Side-chain swaps in an antibody Fv against a Bacillus ArsR/SmtB regulator

The target was a metalloregulator ArsR/SmtB family transcription factor from Bacillus.

Target sequence: MKEMYEEITEVLKVLAHPIRLSLVEIMRKKGPTNATTMYGNLQMPQSTISRHLFKLRVAKIITGTRKGLEVFYEITENRTKAILSSLI

Starting Fv, numbered sequentially along each chain: VH: QVQLVQSGAEVKKPGASVKVSCKASGYTFTFYYINWVRQAPGQGLEWMGDIDAEDGYTQYDKKFQGRVTMTRDTSISTAYMELSRLRSDDTAVYYCARFVGDKGLKNYNDVWGQGTTVTVSS VL: DIQMTQSPSFLSASVGDRVTITCRASQGINNVLAWYQQKPEKAPKRLIYAASNLESGVPSRFSGSGSGTEFTLTISSLQPEDFATYYCQQRKSTPFTFGQGTKLEIK

Structure prediction before any mutation:
């Protein structure tokens, strides 16, 4: 019980940023997405996007799959999808 | 209103350091980068670097690498730019700015501080 | 580093004229380019973002176009308050370089 609230709290802390919310919304709508596509959608440098993707990955909200020379990211945390659909 | 208010003008000798402050108000400071741009008298705009206010991650133009340090204090919503080993050609107006992308974040335009004149003279 | 070159560096024009300023990038920057207006002793003001999107509150006589390496800022009918220096800036990759500027003066 207490461990579940700590896990949910960490998910919420990481999601509490407009850039990270925007990234997970792109992945929710488009499915697996590479960093280049996300940088173009947000009009931000790829290095900035990569830093936020890393924070999402460490929090286990997303996972990356290597396909050739690129990494495709997608949401693996089910509660994140529910949160976004209820807020947006 | 979104505002960036900078510290006052400074006069320095060659070899000294200067630290300019930039206090943010009217928005969530940790959600955006603060950029530093300078302009020498009669010259164009020169991007120096930026800082992610959330975690303090910095990017510097290599021209300033080793002489510039950008920091922030989230408790007072303030960013700082320190330039060391000043030369006469560092005489300029120094601006802080919150740059934003074209994402559909409502009413989040670029915002600039009023500028801080730094004069380096012997 | 991506170099930004503006043309012309200096432009003399009359109220009512149509003015075009060009900005060229040394490598492709897609549409990640902003245009700024700066009046003497004031901070720059963004007019255009993403090459062609007009900032809120900017008069419709301003427009931007281009992608890749070549971009233009157009003022369709020059007004007295438009006499200023104009800069382009690429925002694709650090350092986020500016063009050298175009000073627009009254004829």
């Amino acid at each position: 019980m207490k461990e579940m609230y700590e896990e949910i709290t960490e998910v919420l802390k990481v999601l509490a940023h407009p850039i990270r919310l925007s990234l997970v919304e792109i992945m929710r709508k488009k499915g697996p997405t590479n960093a280049t596509t996300m940088y173009g959608n947000l009009q931000m440098p790829q290095s900035t996007i990569s830093r936020h993707l890393f924070k999402l990955r460490v929090a286990k909200i997303i996972t990356g799959t290597r396909k050739g020379l690129e990494v495709f990211y997608e949401i693996t945390e089910n509660r994140t999808k529910a949160i976004l659909s209820s807020l947006i | 209103q979104v505002q960036l208010v900078q510290s006052g003008a400074e006069v320095k000798k060659p070899g000294a350091s200067v630290k300019v402050s930039c206090k943010a108000s009217g928005y969530t400071f940790t959600f955006y980068y603060i950029n530093w741009v300078r302009q020498a008298p009669g010259q164009g705009l020169e991007w120096m670097g930026d800082i992610d206010a959330e975690d303090g991650y910095t990017q510097y133009d290599k021209k300033f690498q080793g002489r510039v340090t950008m920091t922030r204090d989230t408790s007072i919503s303030t960013a700082y730019m320190e330039l060391s080993r000043l030369r006469s050609d560092d005489t300029a107006v120094y601006y802080c700015a919150r740059f934003v992308g074209d994402k559909g974040l409502k009413n989040y335009n670029d915002v600039w501080g009023q500028g801080t004149t730094v004069t380096v003279s012997s | 580093d991506i170099q930004m070159t503006q043309s012309p560096s200096f432009l003399s024009a009359s109220v009512g004229d149509r003015v075009t300023i060009t900005c060229r990038a040394s490598q492709g920057i897609n549409n990640v380019l902003a245009w700024y207006q700066q009046k003497p002793e004031k901070a720059p003001k963004r007019l255009i973002y993403a090459a062609s999107n007009l900032e809120s509150g900017v008069p419709s006589r301003f427009s931007g176009s281009g992608s890749g390496t070549e971009f233009t800022l157009t003022i369709s009918s020059l007004q007295p308050e438009d006499f200023a220096t104009y800069y382009c800036q690429q925002r694709k990759s650090t350092p986020f370089t500016f063009g050298q500027g175009t000073k627009l003066e009254i004829k």

All structures and effects on binding described here were computed, and none was measured.

The first design combined VH D55I with VH G101L, and predicted affinity fell sharply against the starting Fv, which served as the baseline. VH D55 in CDR-H2 had formed salt bridges with target R51 and K55, while VH G101 in CDR-H3 had only grazed target L42 and Q43. The variant could not be placed reliably on the target. Either the lost charge or the added bulk could have been responsible.

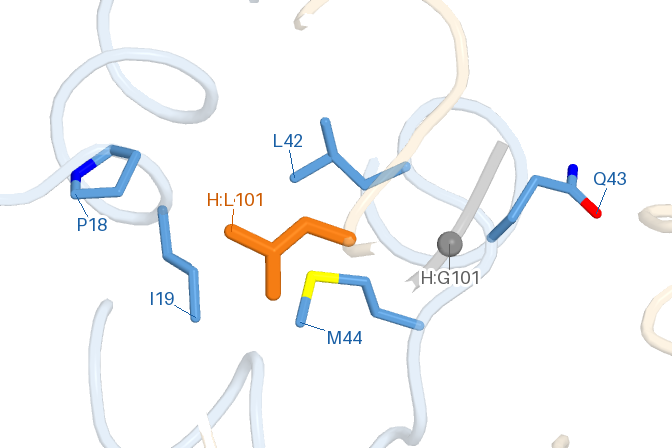
VH G101L is shown near target P18, I19, L42, Q43 and M44, with the old side chain gray, the new one orange and target residues blue. These views use one predicted model apiece and draw its polar contacts as dashes; some don't hold up in repeat predictions, and the text doesn't count them.

VL A50T, in CDR-L2, left predicted binding essentially unchanged. Alanine had skimmed target Q43, whereas threonine rested against it, as VH K103 now did too. The closer contact brought no evident benefit, and the baseline kept its alanine.

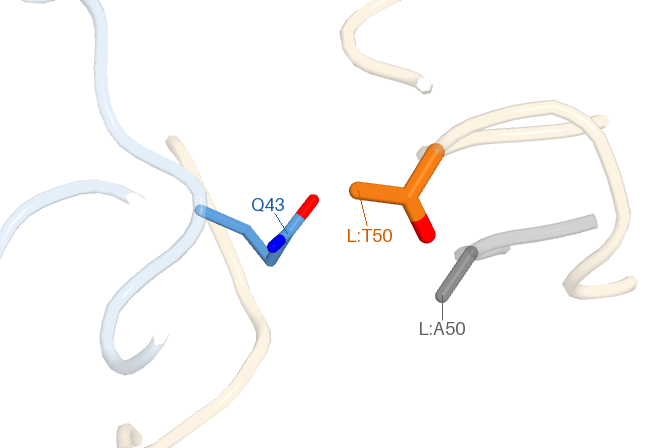
VL A50T is shown beside target Q43.

VH D55E, on its own, was predicted to diminish binding. Glutamate preserved the charge that had paired with target R51 and K55, yet no dependable binding geometry emerged. Since glutamate is one methylene longer than aspartate, reach probably mattered here along with charge.

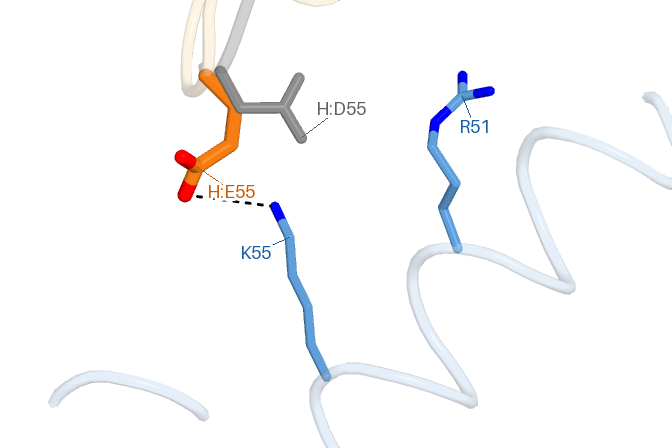
VH D55E is shown with target R51 and K55.

Pairing VH K103D with VL V32S reduced predicted binding. In the baseline, VH K103 in CDR-H3 had brushed target L42, and VL V32 in CDR-L1 had made no consistent contact. These sparse contacts did not explain the loss, and the variant's placement was too uncertain to help.

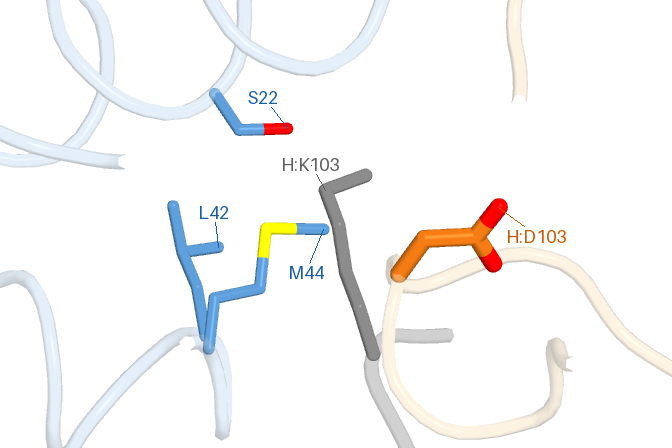
VH K103D, overlaid on the earlier design's pose, is shown with target S22, L42 and M44.

With VH D102Y in CDR-H3, predicted affinity rose greatly. Aspartate had scarcely reached target L42, but tyrosine lay against it. An aromatic ring can bury a leucine's nonpolar surface, whereas a carboxylate prefers to stay in water, which plausibly explained the gain. This design became the baseline.

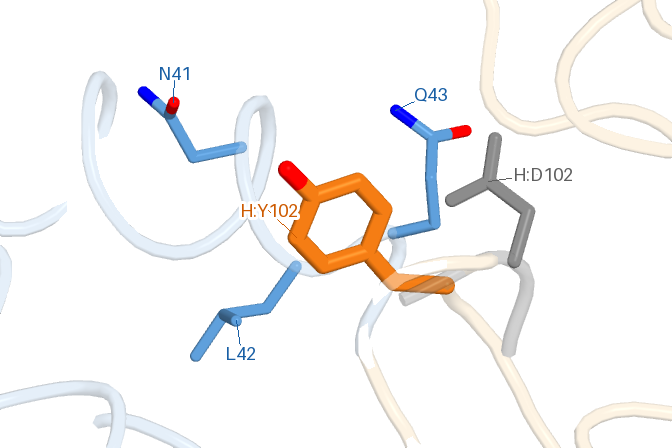
VH D102Y is shown with target N41, L42 and Q43.

The charge reversal VL K92E, in CDR-L3, was predicted to be damaging. Lysine had made glancing contact with target P45 and Q46, and glutamate made equally faint contact with target Y39 and P45. The contacts offered no clear reason for the decline.

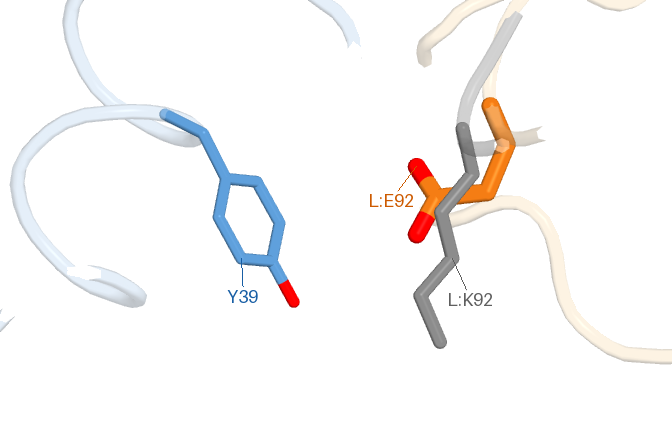
VL K92E is shown beside target Y39.

Predicted affinity also fell with VL K92W. Unlike the loosely engaged lysine, tryptophan pressed against target Y39 and Q46, and its backbone hydrogen-bonded to that of Q46. Accommodating the large ring may have cost more than these contacts returned, a reminder that a fuller interface need not be a better one.

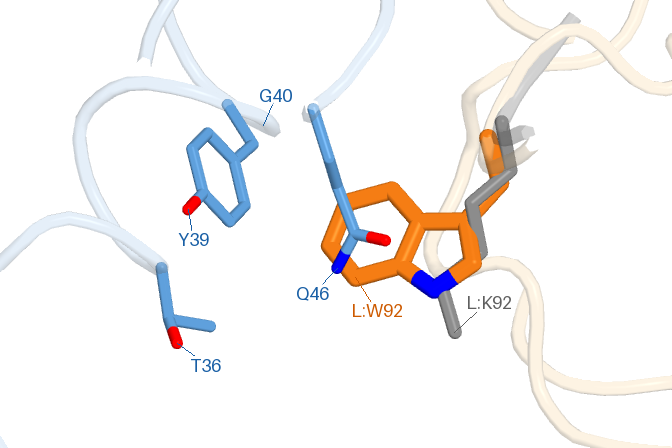
VL K92W is shown with target T36, Y39, G40 and Q46.

The next design carried VH Y57Q in CDR-H2, and the modelled interface deteriorated. Tyrosine had leaned on target R51. Glutamine maintained that contact and added a hydrogen bond, while VH D52 settled against target R51 and VL K92 against target Q46. A rigid, flat ring perhaps supported the arginine better than a flexible amide could.

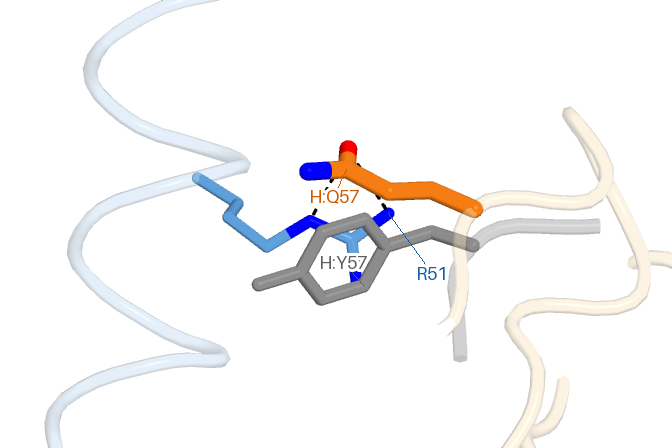
VH Y57Q is shown beside target R51.

VH E54Y, in the same loop, was predicted to diminish binding severely. Glutamate had formed salt bridges with target R20 and K55, and the tyrosine variant yielded no trustworthy arrangement of the complex. A neutral ring was probably a poor substitute for an acid between these positive side chains.

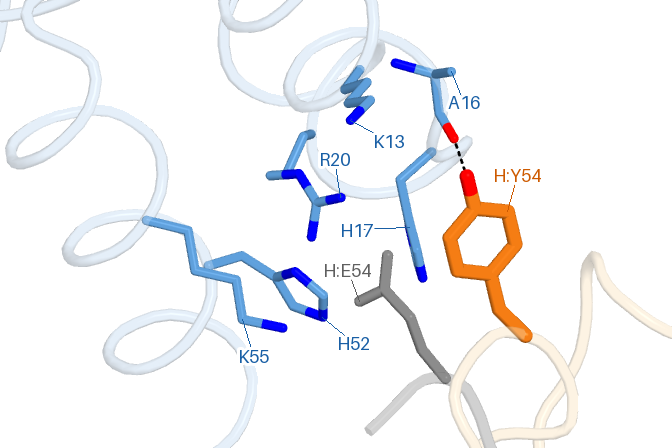
VH E54Y is shown with target K13, A16, H17, R20, H52 and K55.

Predicted binding was greatly reduced by VH F31E in CDR-H1. Phenylalanine had covered target H17 and P18, whose rings make good partners for an aromatic face. Where the glutamate variant would sit remained unclear, but losing that nonpolar cover was a likely cause.

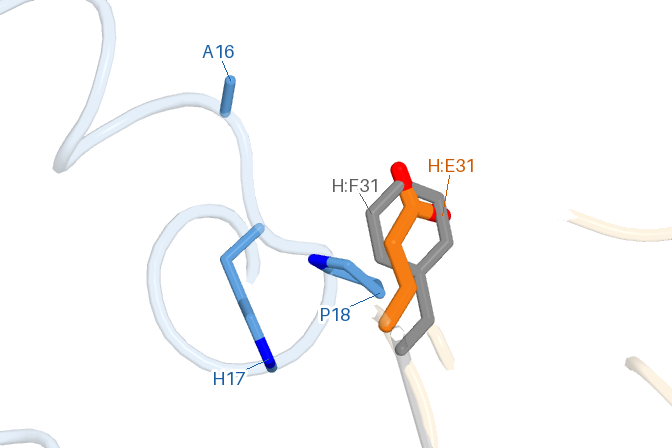
VH F31E is shown with target A16, H17 and P18.

VL K92Y lowered predicted affinity. Where lysine had hardly engaged, tyrosine nestled against target Y39 and Q46 and hydrogen-bonded to Q46, including backbone to backbone. As with tryptophan, the added contacts did not account for the outcome, although together these designs suggested that a large aromatic group was unsuited to the position.

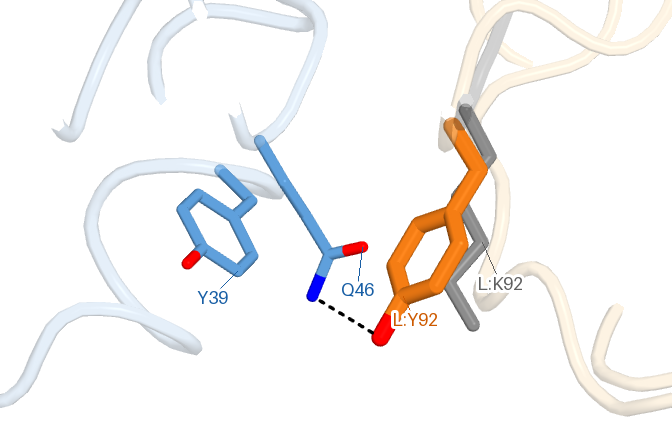
VL K92Y is shown with target Y39 and Q46.

Shortening an acid through VH E54D was predicted to be damaging. The salt bridges to target R20 and K55 gave way to contact with target H17, which VH F31 no longer covered. VH Y33 gained contact with target I19 and a hydrogen bond to target H52, apparently without making up the difference. The position seemed to need glutamate's length as well as its charge.

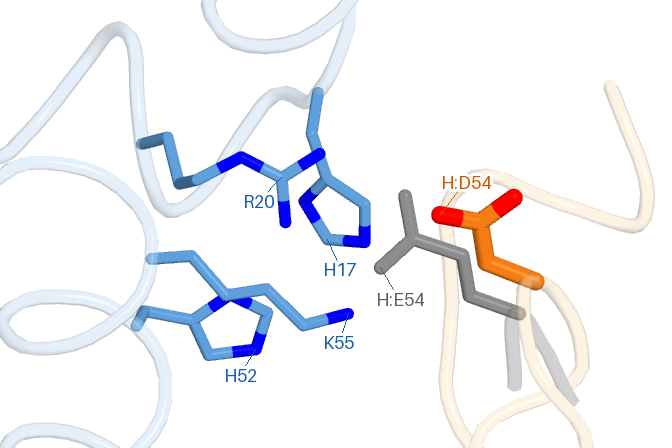
VH E54D is shown with target H17, R20, H52 and K55.

With VH F31D, the modelled interface deteriorated markedly. Aspartate still met target P18 but lacked phenylalanine's contact with target H17. Both acids had now fared badly here, consistent with a need for a broad, nonpolar side chain.

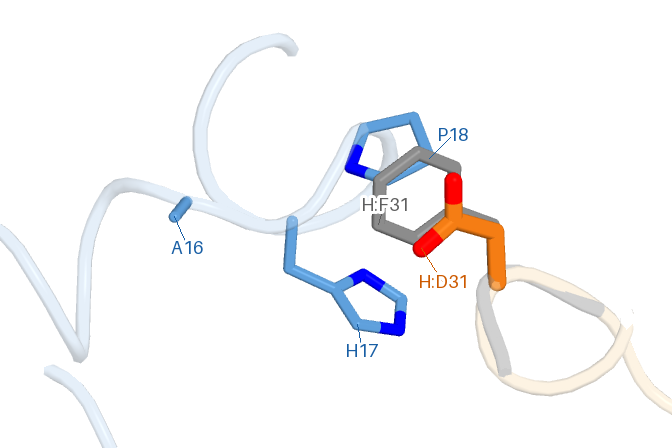
VH F31D is shown with target A16, H17 and P18.

When VH F31D and VH E54D were combined, predicted affinity fell steeply. The original residues had held target H17 and P18 by packing and target R20 and K55 by charge, and no reliable complex was obtained without them. Each swap had been unfavorable alone, and neither rescued the other.

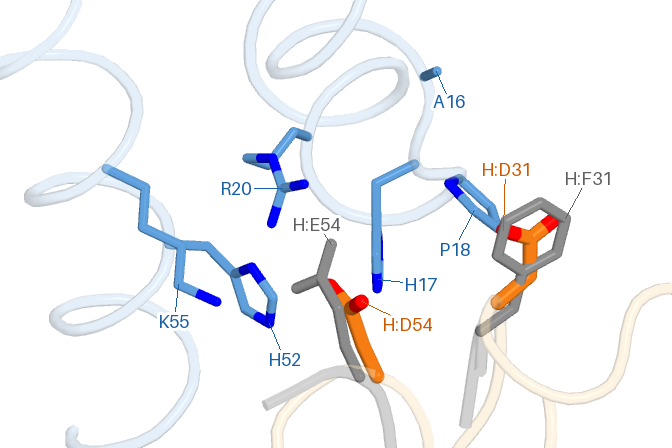
VH F31D and VH E54D are shown with target A16, H17, P18, R20, H52 and K55.

VH Y33E, in CDR-H1, was predicted to boost binding. Tyrosine had hydrogen-bonded to target R51, and glutamate hydrogen-bonded to target T48 instead. The swap also put a negative charge near that arginine, which may have mattered more than the exchange of partners. It joined VH D102Y in the baseline.

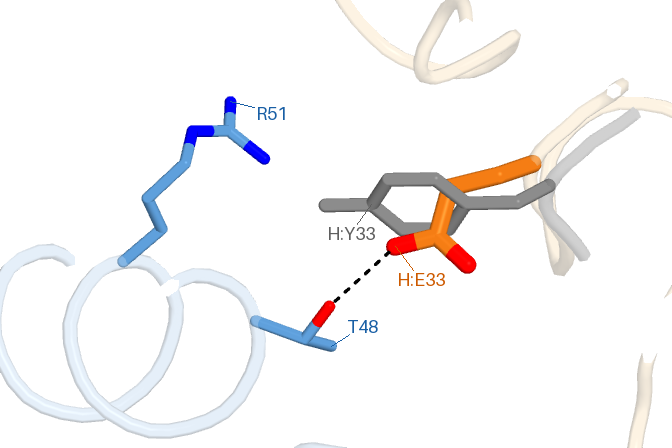
VH Y33E is shown with target T48 and R51.

In CDR-L3, VL R91G was predicted to be highly damaging. Arginine had only brushed target P45, and glycine was similarly marginal at target P45 and Q46. Farther away, however, VH D55 lost its salt bridge to target R51, and VL A50 lost its packing against target Q43. The arginine may therefore have helped to position the surrounding loops despite touching little of the target itself.

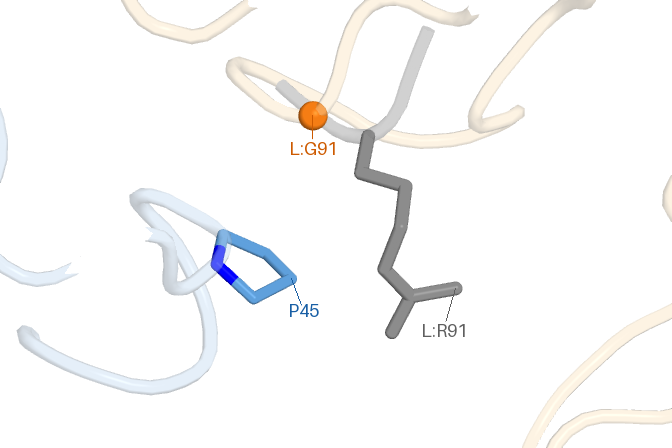
VL R91G is shown beside target P45.

Together, VL K92G and VL F96L improved predicted binding. In the current baseline, VL K92 lay against target Q46 and shared a backbone hydrogen bond with it, and glycine retained only the bond. Leucine took over phenylalanine's contact with target P45. New backbone hydrogen bonds also linked VH Y102 to target L42 and VL A50 to target Q43. Smaller CDR-L3 side chains may have let the Fv settle more snugly, though neither swap could be credited separately. Both entered the baseline.

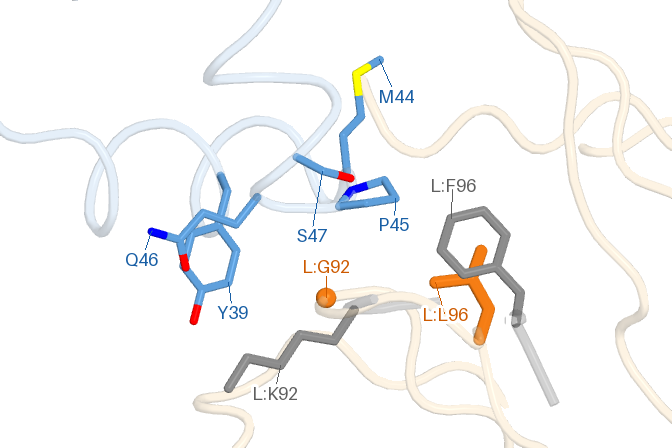
VL K92G and VL F96L are shown with target Y39, M44, P45, Q46 and S47.

VH D52E with VH D55Y reduced predicted binding. VH D52 had both rested on target R51 and formed a salt bridge with it, whereas glutamate paired with target R51 and K55 but gave up the packing. At VH position 55, tyrosine replaced a salt bridge to target K55 with simple contact. The loss of an acid beside this basic patch was a plausible cause, although the swaps were not tested apart, and neither was kept.

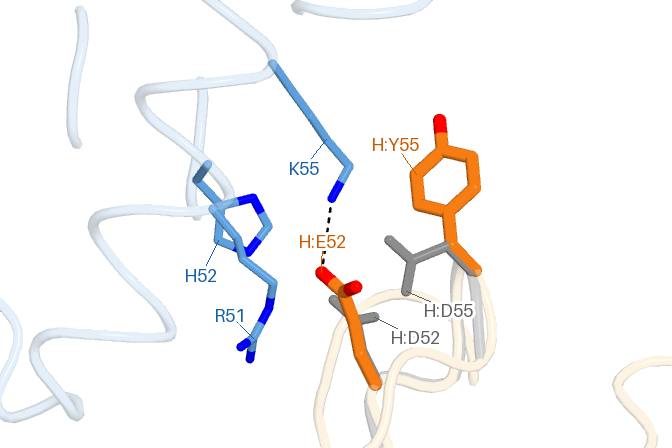
VH D52E and VH D55Y are shown with target R51, H52 and K55.

The best design overall carried VH Y33E, VH D102Y, VL K92G and VL F96L. Its predicted binding was greatly improved over the start, and its interface was modelled with confidence.

Final Fv: VH: QVQLVQSGAEVKKPGASVKVSCKASGYTFTFYEINWVRQAPGQGLEWMGDIDAEDGYTQYDKKFQGRVTMTRDTSISTAYMELSRLRSDDTAVYYCARFVGYKGLKNYNDVWGQGTTVTVSS VL: DIQMTQSPSFLSASVGDRVTITCRASQGINNVLAWYQQKPEKAPKRLIYAASNLESGVPSRFSGSGSGTEFTLTISSLQPEDFATYYCQQRGSTPLTFGQGTKLEIK

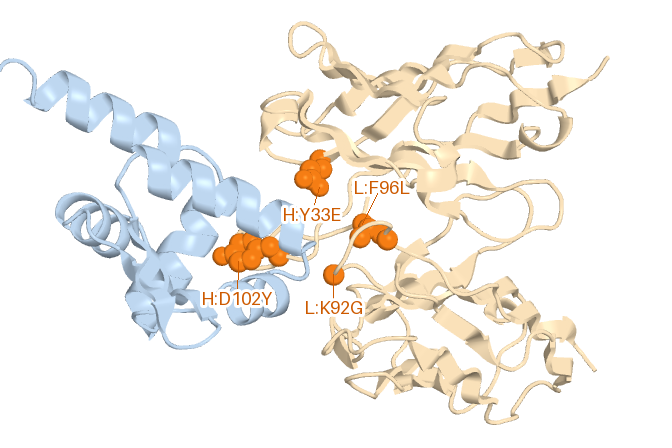
The whole final complex is shown with the target pale blue, the Fv pale orange, and VH Y33E, VH D102Y, VL K92G and VL F96L as orange spheres.

Against this target, the predictions favored acids of suitable length facing the basic patch at R20, R51 and K55. In the final model, VH E33 and VH D52 formed salt bridges with target R51, VH E54 with target R20 and K55, and VH D55 with target K55. They also favored aromatic rings at VH F31 over target H17 and P18, at VH Y57 along target R51, and at VH Y102 against target S22 and L42. On VL, they preferred keeping R91 and pairing G92, whose backbone met target Q46, with a nonpolar L96 on target P45.

The swaps to avoid, by the same predictions, were acids at VH 31, glutamine at VH 57, changes to the length or charge of the acids at VH 54 and 55, glycine at VL 91, and glutamate or large aromatics at VL 92.